Interviewer: The target is a transcription factor domain-containing protein from Tulasnella calospora MUT 4182.

Target sequence: MLLNHPTLTTDSWTLYIKASILISMVRSFNSRHWIFAASKDSEMSPASHGSPTESEEFRHLDQLIASFTANIPRAFRDPVGTKVDPLLYMVHLLPHVAMIQLHDPHAKPDSPNDYSTRQMLAATRSILDLIYKLCGTTYDLLHMDHSCSFGWFLAGASIIRFLKVKIDAKDGEEVMRLEQELGIVKYTHSI

Starting binder: MSIKRRNRLIVAKPFALAFKAAEEIAREDPELSKQTPEQRYRAFARFLRAFGVTDEEIEELLR

Predicted complex (target, then binder):
Amino acid sequence: MLLNHPTLTTDSWTLYIKASILISMVRSFNSRHWIFAASKDSEMSPASHGSPTESEEFRHLDQLIASFTANIPRAFRDPVGTKVDPLLYMVHLLPHVAMIQLHDPHAKPDSPNDYSTRQMLAATRSILDLIYKLCGTTYDLLHMDHSCSFGWFLAGASIIRFLKVKIDAKDGEEVMRLEQELGIVKYTHSI
Amino acid sequence: MSIKRRNRLIVAKPFALAFKAAEEIAREDPELSKQTPEQRYRAFARFLRAFGVTDEEIEELLR
Repeated sequence: MLLNHPTLTTDSWTLYIKASILISMVRSFNSRHWIFAASKDSEMSPASHGSPTESEEFRHLDQLIASFTANIPRAFRDPVGTKVDPLLYMVHLLPHVAMIQLHDPHAKPDSPNDYSTRQMLAATRSILDLIYKLCGTTYDLLHMDHSCSFGWFLAGASIIRFLKVKIDAKDGEEVMRLEQELGIVKYTHSI
Repeated sequence: MSIKRRNRLIVAKPFALAFKAAEEIAREDPELSKQTPEQRYRAFARFLRAFGVTDEEIEELLR
């Protein structure tokens, strides 16, 4: 259903609805398996029932989100082609937001080979690529969907979490590698 | 101001909000609390400068 996009009924709006369902599914999963830390007074803790990352539901969500992006029909793969399509931009942005939200509670800043860390950084890189493409146009960004700013916020928060740790280690190769993985280096070299 | 520059500032604002949020939780986060506010600012500012944001614009975004 979410991965099946019949040619006759598929447009940016139907794809946007499906992408929004991914967000809802992730938020529902996080709520059921992890009462937000702000609720320290909760009588029940999902953490006492095992690691959420080992559940079939977590693995299913992770695979579903990745497959959604991979299965976007060819006609809908470029939201900023000759004309910016704000709904289609959201179609490409929201799966990465879902990936960040699914993996953020489990990512480990000091462990670059950790699966959740790699997935979160990959989603962040994809959001930055979407930003770079959009900023290369003259489209008035005040007309973008308001939720774009939340997706951009999450990418920023991810960068601060992981880039800050590397810079404070004071060197050198790891910081440059992270910056290159996120695509930051190309702006630095344009001086 | 060119449209492309205005657009970069529109995008930079959510990043600035992410930095402010990180500063608010820094006391509770065992890794962030190991760093001085100046160290956290420098990491954030380096990213925005790479995105083409000037020091004056960063200051305005954080006001």

All structures and outcomes here come from computation, not from experiment.

What is the impact of Arg8→Ser/Gln35→Ser/Arg40→Ala on this binder?

Designer: Predicted binding strength falls sharply. In the binder's loop, Gln35 rests against target Lys164 and Asp168, while serine keeps only a backbone hydrogen bond to Asp168. Binder Arg40, in helix 2, and Leu32 also lose Lys164. Position 8 has no steady contact either way. Uncovering Lys164 may be the cost, but no single mutation can be blamed. The starting design stays the baseline.

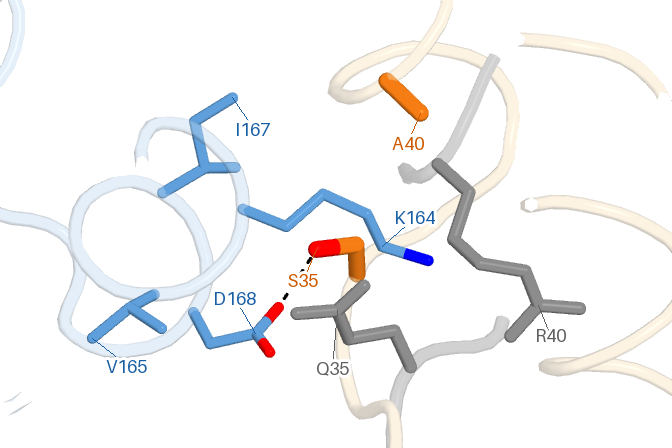
Gln35→Ser and Arg40→Ala near target Lys164 and Asp168, with old side chains gray, new ones orange and target residues blue. Each close-up shows one of several predicted models, with close polar atoms joined by dashes; the text counts only contacts that most of the models share.

Interviewer: Would Ala18→Leu strengthen the binder's grip?

Designer: No, the modelled grip is far weaker. Ala18, in helix 1, sits against target Phe153, Gly156 and Ala157. Leucine also reaches Ile160, but the binder shifts and its Leu17 leaves Phe153. Glycine and alanine let a neighbouring helix come very close, so there is probably little room for extra bulk.

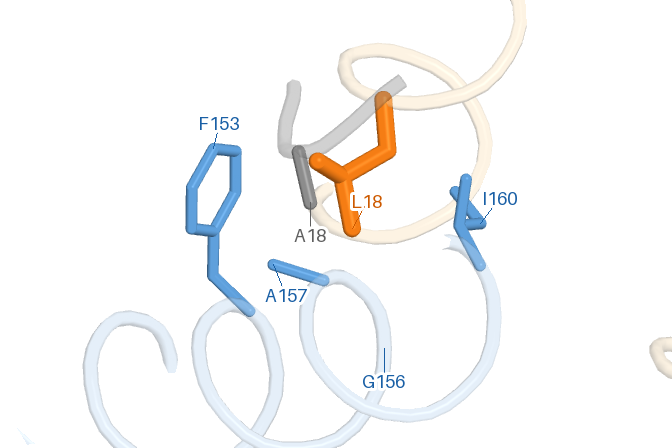
Ala18→Leu beside target Phe153, Gly156, Ala157 and Ile160.

Interviewer: Does the Pro14→His variant enhance binding?

Designer: Yes, it is predicted to, and it becomes the baseline. Both residues touch target Ser149, Trp152 and Phe153. Histidine may suit those aromatic rings better, and it restores the backbone NH that proline lacks within helix 1. Elsewhere, binder Lys4 gains a hydrogen bond to target Gly136, while some contacts with Leu141 and Lys164 go, so the cause need not be local.

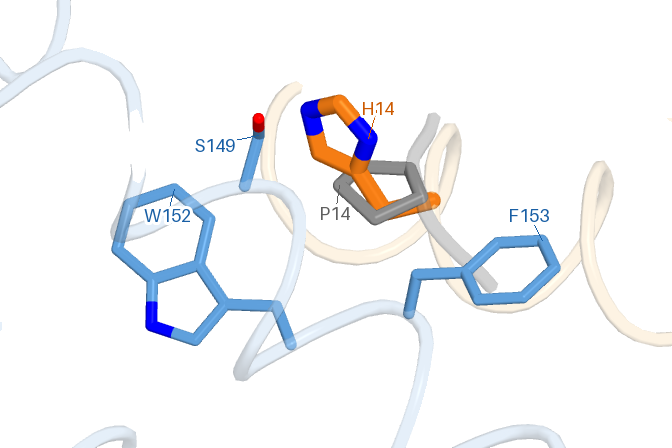
Pro14→His with target Ser149, Trp152 and Phe153.

Interviewer: How does Phe15→Met affect binding strength?

Designer: Computed strength decreases, so phenylalanine stays. From helix 1, its ring spans target Ile131, Trp152 and Gly156. Methionine loses Ile131, and the salt bridge from binder Arg6 to target Asp140 also disappears. A broad, rigid ring seems to fill this hydrophobic patch better than a flexible chain.

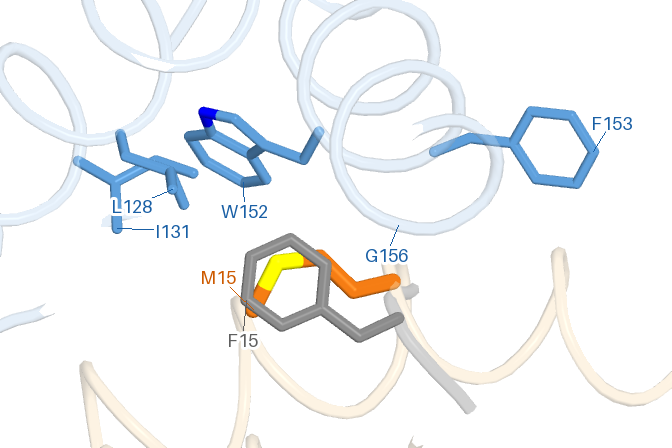
Phe15→Met among target Ile131, Trp152 and Gly156.

Interviewer: Would Lys4→Met tighten the grip?

Designer: No, predicted binding stays roughly where it was, and the baseline keeps lysine. Near the start of helix 1, Lys4 lies along the target loop from Gly136 to Thr138 and hydrogen-bonds to the Gly136 backbone. Methionine retains contact with Gly136 and Thr137 but lacks that bond, which therefore looks dispensable.

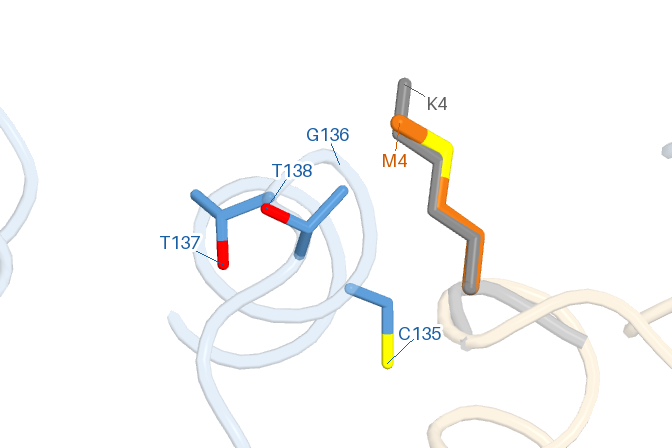
Lys4→Met beside target Gly136, Thr137 and Thr138.

Interviewer: Does Gly52→Met improve binding?

Designer: No, it greatly reduces modelled binding. Gly52, in the loop after helix 2, only grazes target Tyr187. Methionine reaches Ile191, but the backbone hydrogen bond between binder Ala50 and Tyr187 is lost. Glycine can adopt backbone angles that other residues find costly, and this turn may need them.

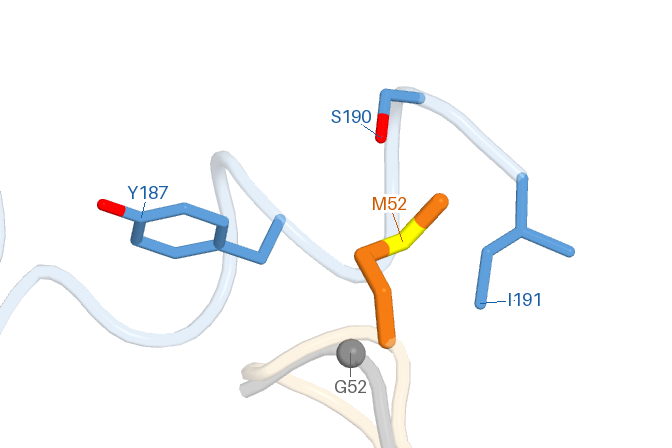
Gly52→Met near target Tyr187 and Ile191.

Interviewer: What does Val11→Thr do to binding strength?

Designer: The predicted strength drops steeply. Val11, in helix 1, nestles against target Ile131 and Trp152. With threonine, the binder has no reliable placement, so there are no new contacts to read. The shapes are similar, which suggests that this greasy site tolerates a hydroxyl in place of a methyl poorly.

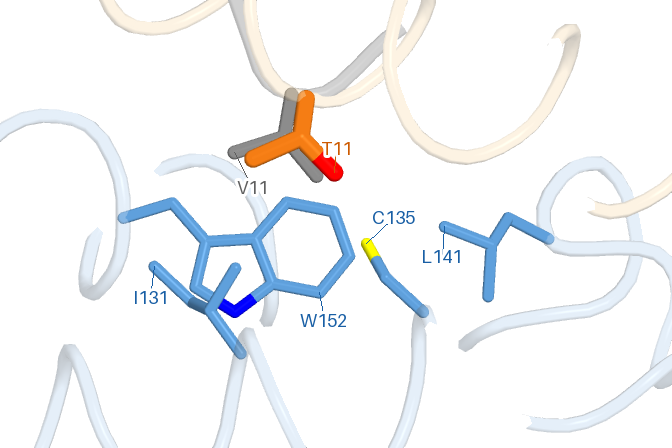
Val11→Thr with target Ile131 and Trp152.

Interviewer: Would Ile3→Tyr/Asn7→Ser/Phe47→Tyr give a firmer hold?

Designer: No, the computed hold is much weaker, and the binder docks differently. In helix 1, position 3 loses target Thr138. Asn7 touches Leu141 and hydrogen-bonds to the Tyr139 backbone, whereas serine merely brushes Leu142. In helix 2, Phe47 lies against target Ile159 and Ile184, but tyrosine ends up by Leu134, Cys135 and Leu141, bonding to the Tyr139 backbone. Its hydroxyl may not suit the original hydrophobic site, though this step cannot separate the mutations.

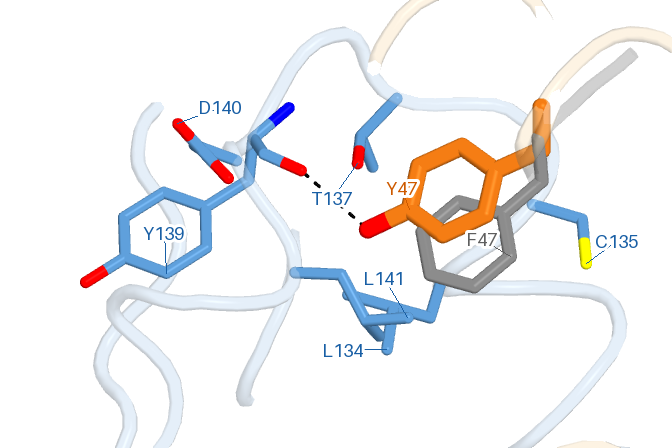
Phe47→Tyr near target Leu134, Cys135, Tyr139 and Leu141, with the old binder laid onto the new pose.

Interviewer: Does the Lys4→Trp variant bind better?

Designer: No, binding is predicted to decline. Tryptophan touches target Gly136 and Thr138 but gives up Thr137 and the hydrogen bond. Methionine lost that bond without harm, so the likelier problem is a bulky ring where a slender chain fits along the loop.

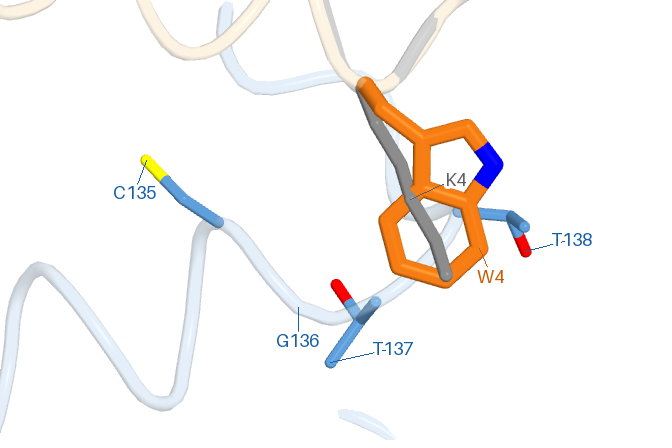
Lys4→Trp beside target Gly136, Thr137 and Thr138.

Interviewer: What effect does His14→Tyr have?

Designer: Modelled binding strength is essentially unaffected, and histidine stays. Tyrosine meets the same target residues, Ser149, Trp152 and Phe153. Either ring seems to serve, so the earlier gain over proline probably does not require histidine's particular chemistry.

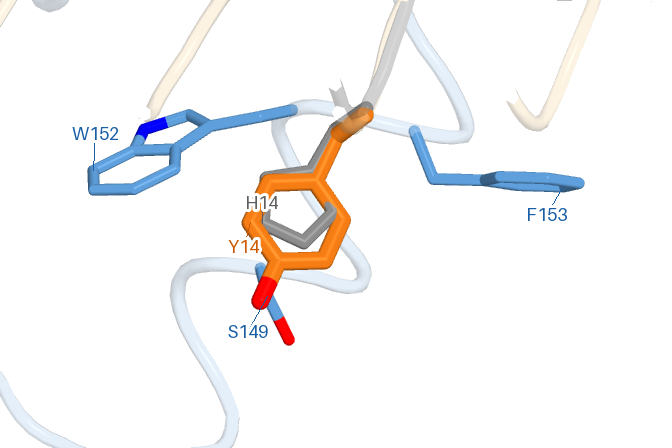
His14→Tyr with target Ser149, Trp152 and Phe153.

Interviewer: Would Phe15→Gln/Gln35→Trp/Phe44→Ile strengthen the grip?

Designer: No, the predicted grip weakens greatly and the binder shifts. Gln15 keeps target Trp152 and hydrogen-bonds to the backbone of Ser149 and Phe153, but leaves Ile131 and Gly156. Trp35 touches Ile160 and Lys164 without glutamine's hydrogen bonds to Lys164 and Asp168. In helix 2, Ile44 scarcely reaches target Ile160, which phenylalanine covers. The new polar contacts apparently cannot repay these losses, whose individual shares are unknown.

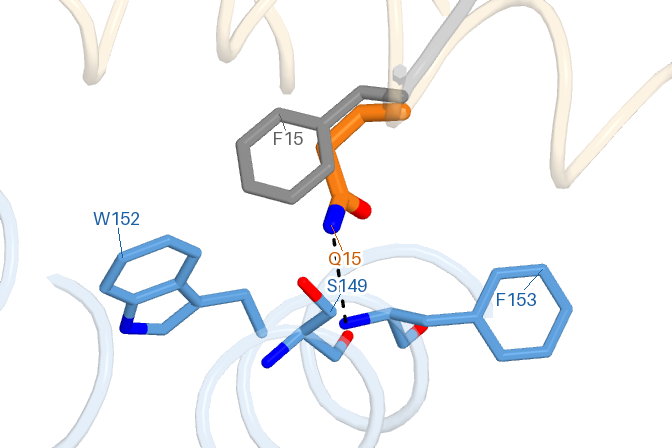
Phe15→Gln near target Ser149, Trp152 and Phe153, with the old binder laid onto the new pose.

Interviewer: Does Ile10→Val/Phe15→Arg/Ala18→Ile enhance binding?

Designer: No, computed binding is far poorer, with no dependable docking arrangement. In the baseline, Ile10 lightly touches target Leu141, Leu142 and Trp152, while Phe15 and Ala18 flank target Gly156. Arginine would bring charge into a hydrophobic patch, and isoleucine would add bulk where leucine fared badly. Both are plausible causes, but neither is isolated.

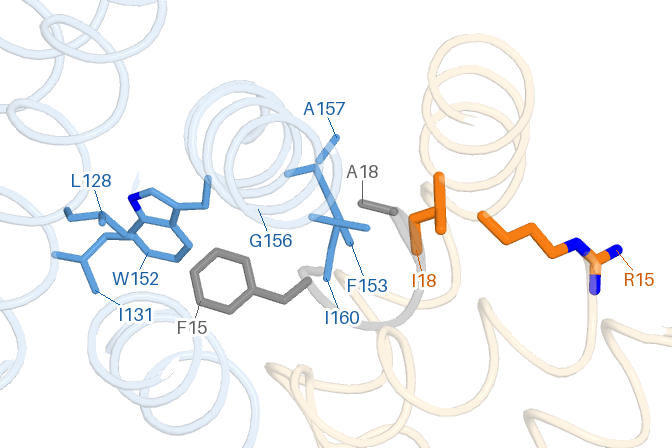
Ala18→Ile and Phe15→Arg near target Ile131, Trp152, Phe153 and Gly156.

Interviewer: How does binding strength respond to Phe44→Val?

Designer: It decreases in the prediction. Valine still touches target Ile160, so that contact alone does not explain the result. Further off, binder His14 loses target Phe153 and Gln35 loses Ile167, although helix 2 gains contacts with Lys164 and Ile167. The larger ring may help seat the whole binder. Phe44 stays.

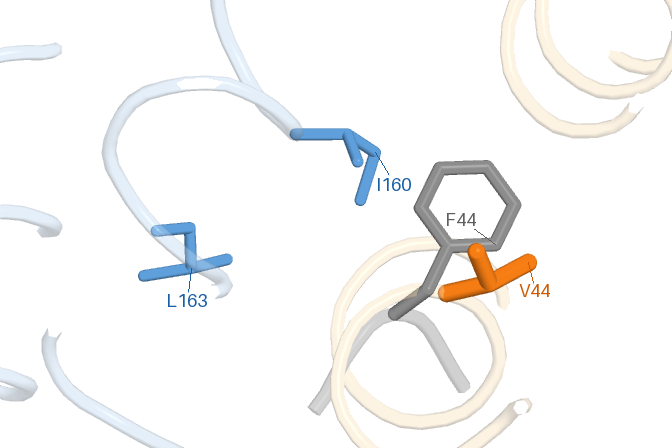
Phe44→Val beside target Ile160 and Leu163.

Interviewer: Would Ala21→Asn improve the hold?

Designer: No, the expected hold is about the same, so it is not carried forward. Ala21, in helix 1, just skims target Phe153, and asparagine makes fuller contact. This position seems to have room for a polar side chain without gaining from it.

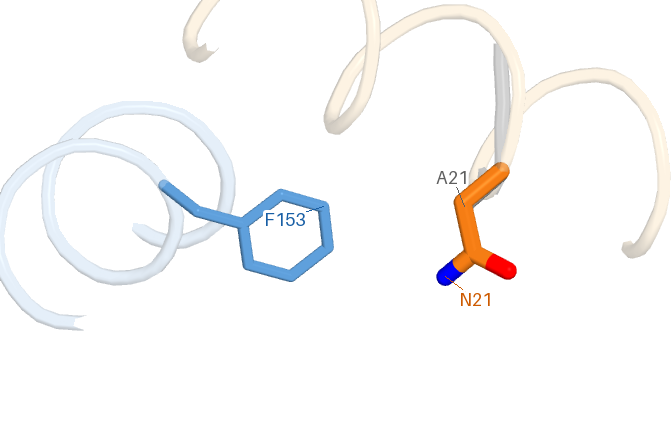
Ala21→Asn next to target Phe153.

Interviewer: Does the Arg8→Lys/Phe19→Tyr/Ala21→Glu variant enhance binding?

Designer: Yes, predicted binding improves, making this the baseline. All three lie in helix 1. Lys8 keeps arginine's contact with target Tyr187 but drops Cys135. Tyr19 touches Ile160 more lightly than phenylalanine, while Glu21 leans on Phe153 more than alanine. In the binder's loop, Lys34 gains a salt bridge to target Asp110, and Glu31 meets Pro109, though it also nears the like charge of Asp110. The salt bridge may help, but no single mutation can take the credit.

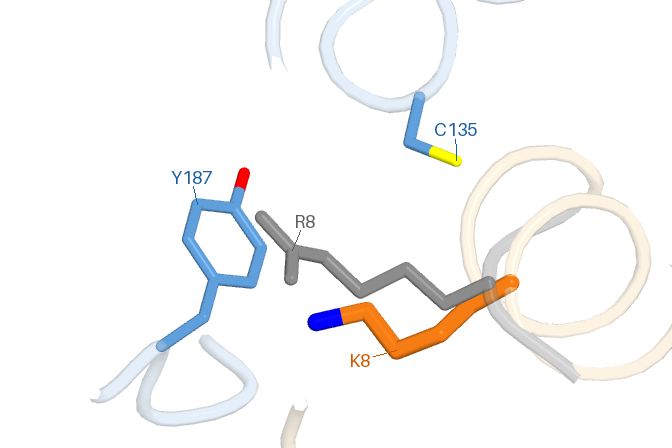
Arg8→Lys near target Cys135 and Tyr187.

Interviewer: Which design comes out best overall?

Designer: That last one, which carries Arg8→Lys/Pro14→His/Phe19→Tyr/Ala21→Glu. It is predicted to bind far better than the start, with a confidently modelled interface.

Final binder: MSIKRRNKLIVAKHFALAYKEAEEIAREDPELSKQTPEQRYRAFARFLRAFGVTDEEIEELLR

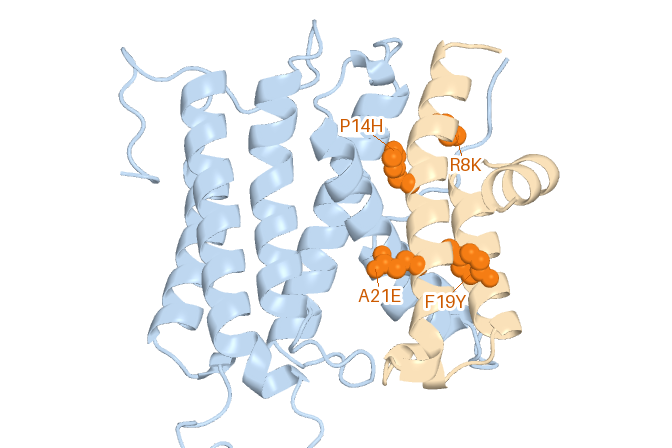
The final complex, with the target pale blue, the binder pale orange and side chains that differ from the start as orange spheres.

Interviewer: What does this target want from a binder?

Designer: The predictions favor a closely fitted hydrophobic centre. On the binder's helix 1, that means nonpolar Val11 and aromatic Phe15 against target Ile131 and Trp152, histidine or tyrosine at 14 beside Trp152 and Phe153, and small Ala18 facing Gly156 and Ala157. On helix 2, they favor the large ring of Phe44 over target Ile160, followed by glycine at 52. Binder Phe47 and Phe51 extend the hydrophobic surface, though neither is tested alone.

Around that centre, the best model has polar contacts: binder Asn7 and Gln35 hydrogen-bond to the target backbone, and Arg6, Asp29, Lys34 and Arg46 pair with target Asp140, Arg161, Asp110 and Glu179, respectively. Binder position 21 accepts polar residues, and position 4 accepts a slender lysine or methionine.

The predictions argue against bulk at binder positions 4, 18 and 52, polarity at 11, and giving up the rings at 15 and 44. Less certainly, they discourage shortening the side chains around target Lys164. An added contact counts for little if the binder has to leave its close fit to make it.